# Substitutions in a minibinder against an ArnR1-like winged helix-turn-helix domain

The target was an ArnR1-like winged helix-turn-helix domain-containing protein from Thermoprotei, possibly just one domain of it. Its site combined helices, strands and loops rich in aromatic and acidic residues.

Target sequence: MSQATTGVEKFLLSYIYYEYWGKIYFQSGGSEAEKFIAELIAEEFLPRKNPNFNRVVEGFAAALQGLRDKGLIEIRGYEVVLTDAGKAIATQMKQEEYKELKKKFSKV

Starting 68-residue binder: SREERARVAEEIIRLTFKPNRKRLRDFVRRAIEEGATVDEAHAPARAGHEELRREMGAFYRRVVYPDQ

The binder's first helix lay against target E19, Y20, W21, Q27, L40, E43 and E44, and its second against K23, Y25, F26, Y78 and E79. All structures and binding outcomes here were computed, and none was measured. Each trial modified the template, meaning the best design up to that point.

## Trial 1: R53K

Binder R53, in the second helix, touched target Q27 and hydrogen-bonded to Y78. With lysine, predicted affinity fell relative to the template. K53 still leaned on target Y78 but lost the hydrogen bond and the Q27 contact, plausibly because lysine has less reach.

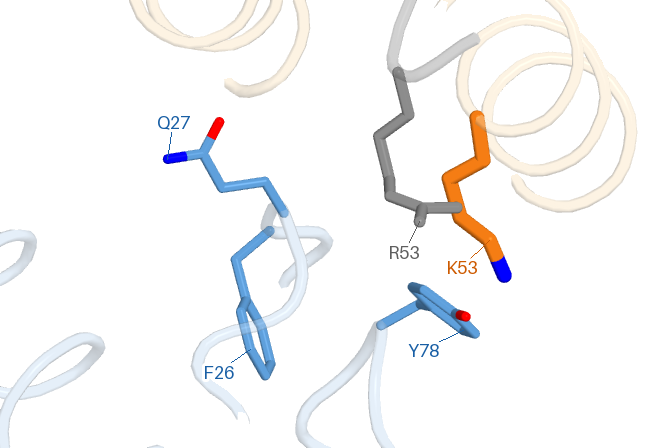
R53K near target F26, Q27 and Y78, with the old side chain gray, the new one orange and target residues blue. The close-ups each come from a single predicted structure, whose polar contacts are dashed; the text goes by what most predictions agree on, which may be fewer bonds.

## Trial 2: I32V

Binder I32, in the first helix, rested against target W21. With valine there, the modelled hold tightened, and this became the template. V32 kept the contact and binder V38 joined it, so the smaller side chain may have let the tryptophan settle between the helices.

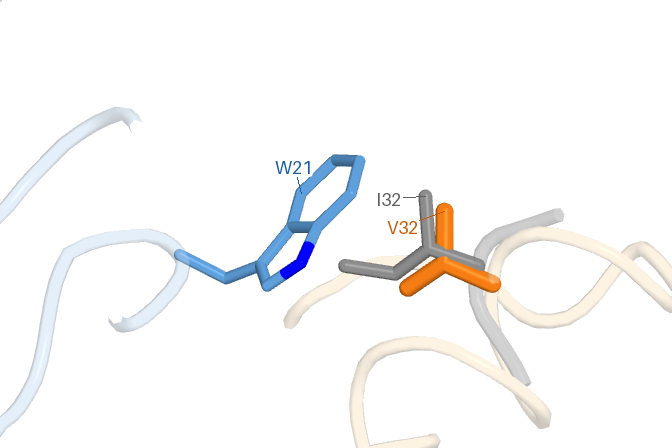
I32V beside target W21.

## Trial 3: R25K

Binder R25, in the first helix, lay against target E19 and Y20 and salt-bridged E44. Predicted binding persisted about unchanged with lysine, so the template stayed. K25 touched target Y20 and paired with E19 and E44, suggesting that either flexible cation suited this acidic patch.

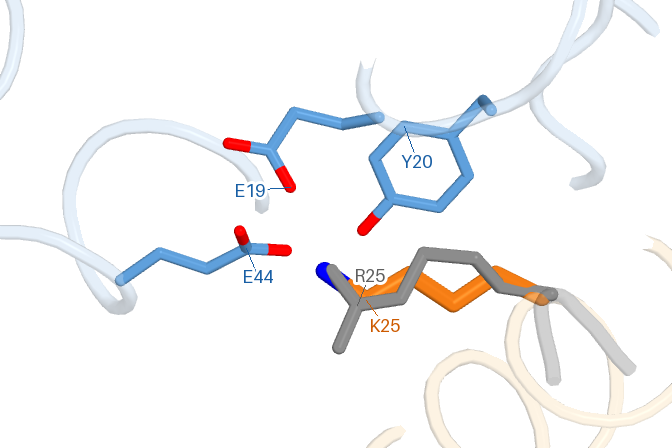
R25K among target E19, Y20 and E44.

## Trial 4: K22H and G48A

Neither binder K22 (first helix) nor G48 (second helix) had a lasting target contact. Predicted affinity rose, and both substitutions were kept. H22 hydrogen-bonded to target E44, while A48 made no steady contact but may have stabilized its helix. Either could have been responsible.

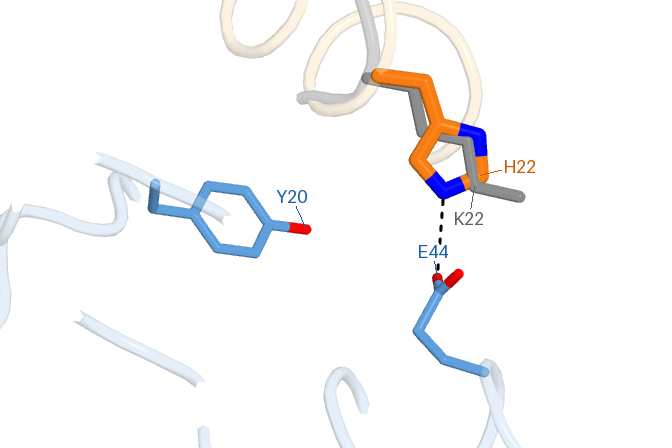
K22H with target Y20 and E44.

## Trial 5: F17H and A45Y

Binder F17 lay on target Q27, and A45 grazed target Y25. With both replaced, the predicted hold loosened sharply. No reliable complex emerged. Tyrosine may have crowded the interface, or histidine may have packed poorly, but the two were not separated.

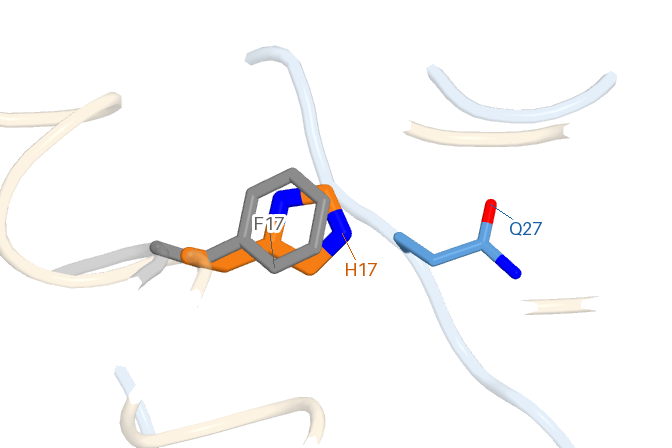
F17H beside target Q27.

## Trial 6: R23L

Binder R23, in the first helix, made no consistent target contact. Predicted binding deteriorated with leucine. L23 made none either, so the contacts did not explain the result.

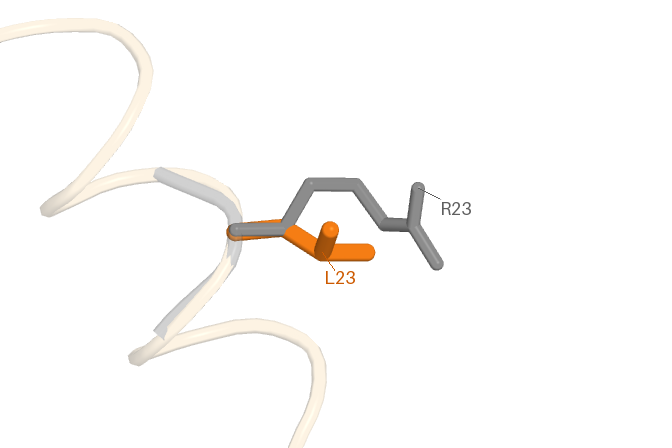
R23L, with no target residue close enough to draw.

## Trial 7: R53K

In this template, binder R53 touched target Q27 and Y78 without a hydrogen bond. For the lysine variant, computed affinity fell. As in trial 1, both position 53's contact and binder R21's hydrogen bond with target Q27 disappeared, making that loop a likelier explanation than the Y78 hydrogen bond.

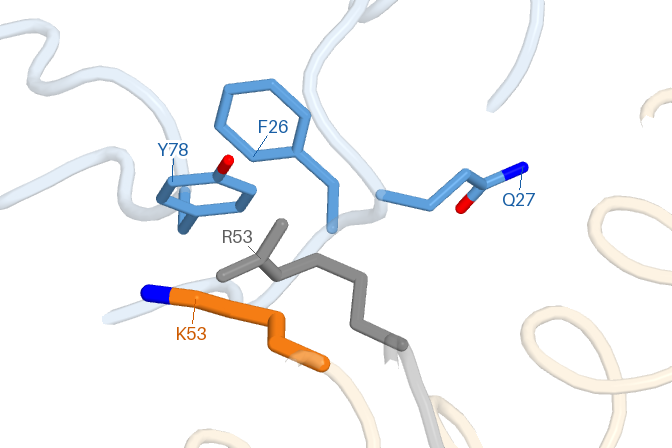
R53K near target F26, Q27 and Y78.

## Trial 8: H42D

Binder H42, in the second helix, hydrogen-bonded to target Y25 and the backbone of Y20 and W21, and lay against K23 and Y25. With aspartate, the modelled hold loosened greatly. D42 salt-bridged target K23 and kept a Y25 hydrogen bond, but lost the backbone bonds and the packing on Y25. The new charge pair apparently could not replace them.

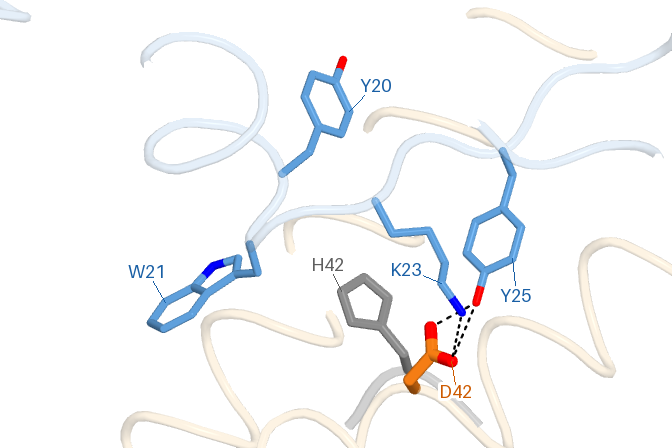
H42D among target Y20, W21, K23 and Y25.

## Trial 9: I13Q and H42R

Binder I13, in the first helix, only brushed target Q27, while H42 held its hydrogen-bond network. Predicted binding deteriorated severely, leaving no trustworthy placement. Arginine may have fitted the histidine's niche badly, though I13Q could also have contributed.

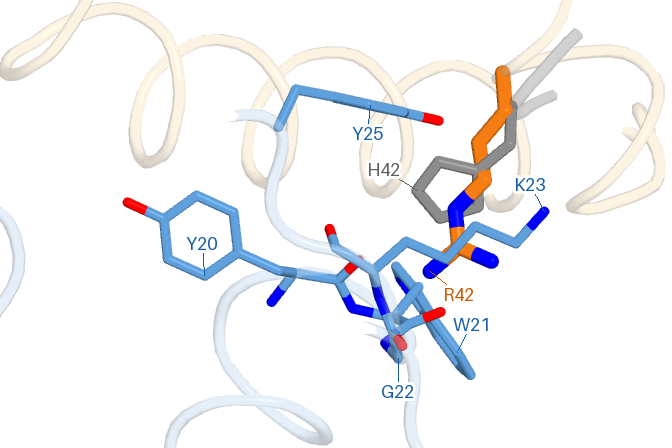
H42R laid onto the earlier design's pose, with target Y20, W21, G22, K23 and Y25.

## Trial 10: R21I and H49R

Binder R21, in the first helix, hydrogen-bonded to target Q27 and touched L40. Binder H49, in the second, sat against target Y25 and F26 and bonded to the F26 backbone. Predicted affinity fell steeply, with no dependable binding arrangement. Losing the histidine's fit was a plausible cause, but neither substitution was tested alone.

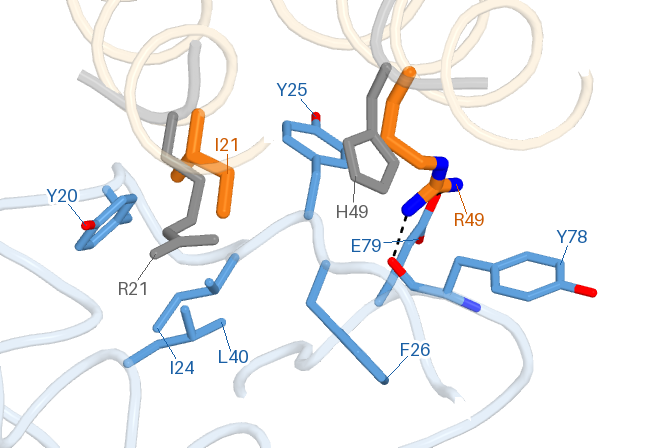
H49R and R21I with target Y20, I24, Y25, F26, L40, Y78 and E79.

## Trial 11: R21A and R62A

Binder R21 still contacted target Q27 and L40, whereas R62, in the second helix, had no steady partner. With both alanines, the predicted hold tightened, giving a new template. A21 kept only target L40, and A62 stayed clear. Binder R14 and K18 gained target F36 and I13 gained Q27, although R14's salt bridge to target E43 and H22's bond to E44 went. Less bulk may have let the first helix reseat, but the credit belonged to the pair.

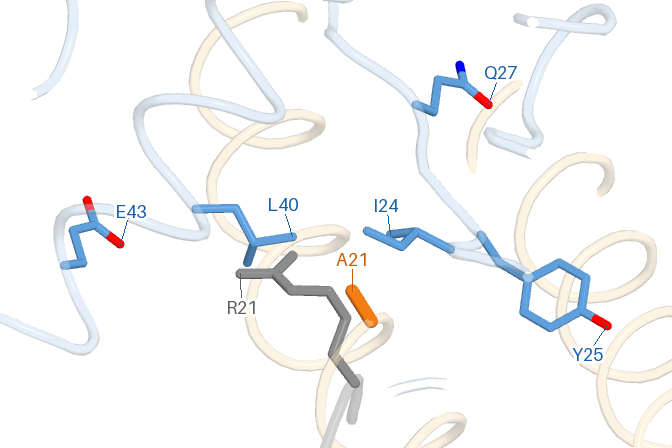
R21A with target I24, Y25, Q27, L40 and E43.

## Trial 12: L24I and R29P

In the binder's first helix, L24 touched target Y25, and R29 engaged target E19 through a salt bridge and a backbone hydrogen bond. Predicted binding deteriorated drastically, and no credible complex formed. Proline cannot make those bonds and disrupts helices, so it was the likelier cause, without clearing L24I.

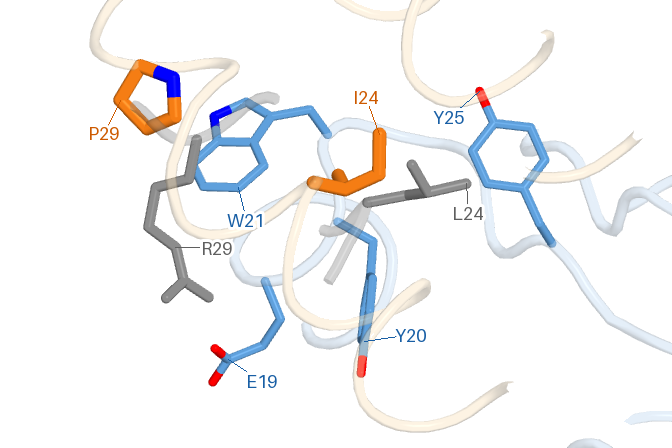
L24I and R29P near target E19, Y20, W21 and Y25.

## Trial 13: V32I

Binder V32 rested on target W21. With isoleucine restored, predicted affinity stayed about level, and the template kept valine. I32 touched the same tryptophan, so valine's earlier advantage seemingly depended on the surrounding sequence.

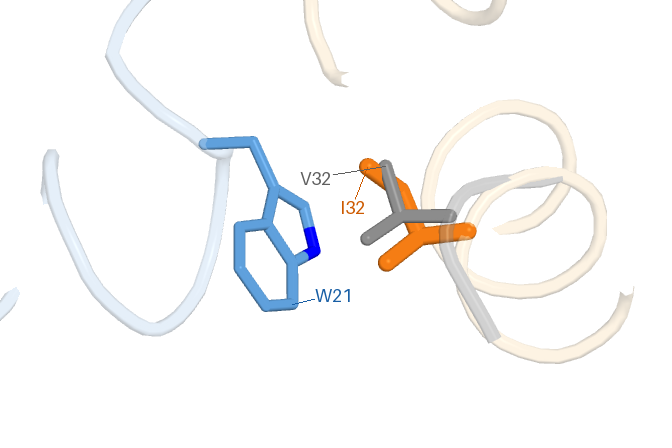
V32I beside target W21.

## Trial 14: R25Y

Binder R25 lay along target E19 and Y20 and paired with E44. With tyrosine, the modelled hold loosened dramatically, and the binder could not be placed reliably. Since lysine had been tolerated, this spot likely needed positive charge, flexibility or both.

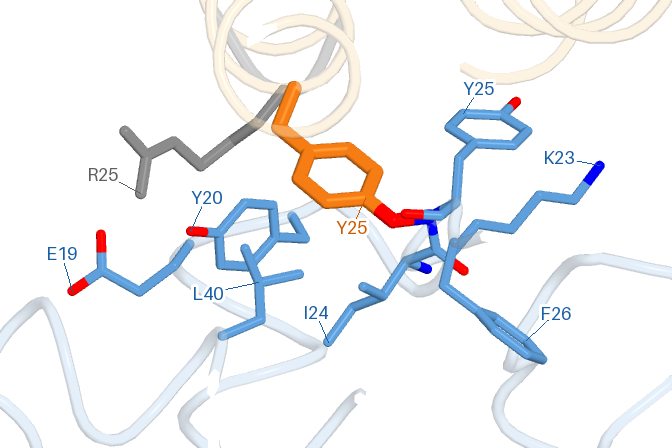
R25Y with target E19, Y20, K23, I24, Y25, F26 and L40.

## Trial 15: H49W

Binder H49 touched target Y25 and F26 and hydrogen-bonded to the backbone of F26 and Y78. Predicted binding deteriorated sharply with tryptophan. W49 kept everything but the Y78 bond, while binder I13 and K18 lost target Q27 and F36. The larger ring may have shifted the whole binder.

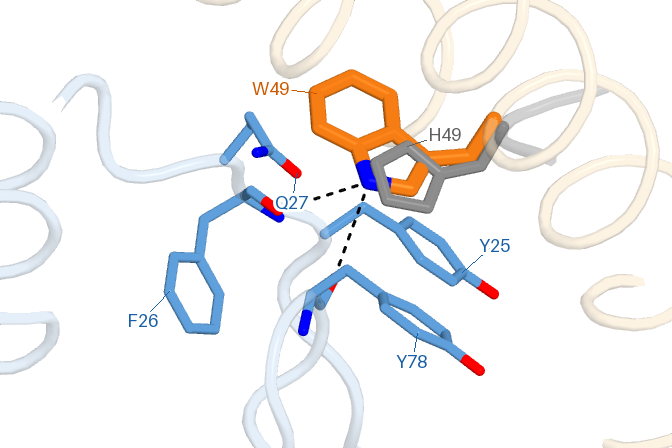
H49W among target Y25, F26, Q27 and Y78.

## Trial 16: H22R

Binder H22 now touched only target L40. With arginine, predicted affinity rose, and this became the template. R22 kept that packing, hydrogen-bonded to the target L40 backbone and salt-bridged E43, probably helped by its length and charge. Binder R53 meanwhile lost a hydrogen bond to target Q27, so that link appeared dispensable here.

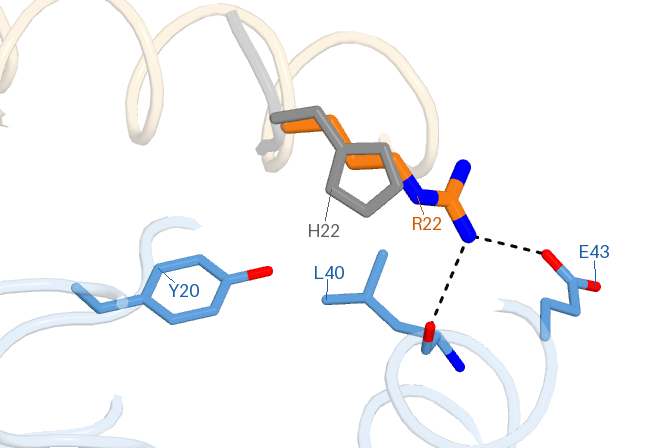
H22R with target Y20, L40 and E43.

## Trial 17: H42F

Binder H42 still bonded to target Y25 and the Y20 and W21 backbone. With phenylalanine, the predicted hold loosened, though less than with aspartate earlier. F42 packed against target W21, K23 and Y25 without hydrogen bonds, suggesting that a ring supplied only part of what histidine offered.

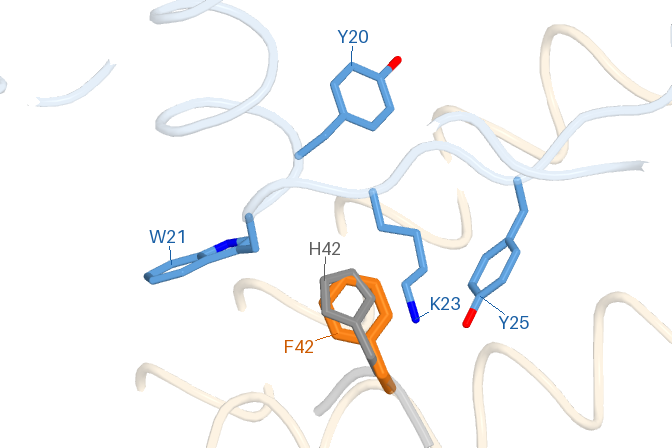
H42F among target Y20, W21, K23 and Y25.

## The final design

The best design came from trial 16 and differed from the start by R21A, K22R, I32V, G48A and R62A. It was predicted to bind far better than the starting binder, with a confidently modelled interface.

Final sequence: SREERARVAEEIIRLTFKPNARRLRDFVRRAVEEGATVDEAHAPARAAHEELRREMGAFYRAVVYPDQ

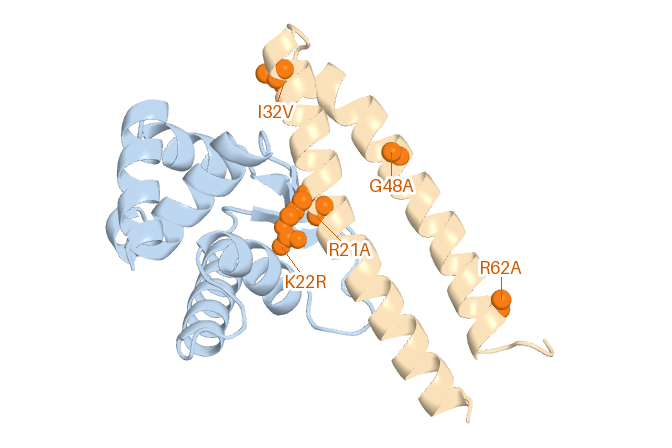
The final complex, with the target pale blue, the binder pale orange and side chains that differ from the start as orange spheres.

## What this target wants

The predictions favored histidine at binder positions 42 and 49, on either side of target Y25, where compact rings could both pack and hydrogen-bond to the target backbone. Every variant replacing either fared worse.

Along the first helix, they favored long cations facing the target's glutamates: arginine at binder 22 for E43, and arginine or lysine at 25 for E44. Binder K18 and R29 also formed salt bridges, though neither was tested alone. At binder 53, arginine was preferred to lysine beside target Y78.

Valine or isoleucine at binder 32 suited target W21. Alanine at binder 21, against target L40, was favored together with A62, and A48 arrived only alongside K22H.

The predictions argued against tyrosine at binder 25, tryptophan at 49, aspartate or phenylalanine at 42 and leucine at 23. Mid-helix proline and extra bulk at binder 45 also looked risky, although each appeared only in a double substitution.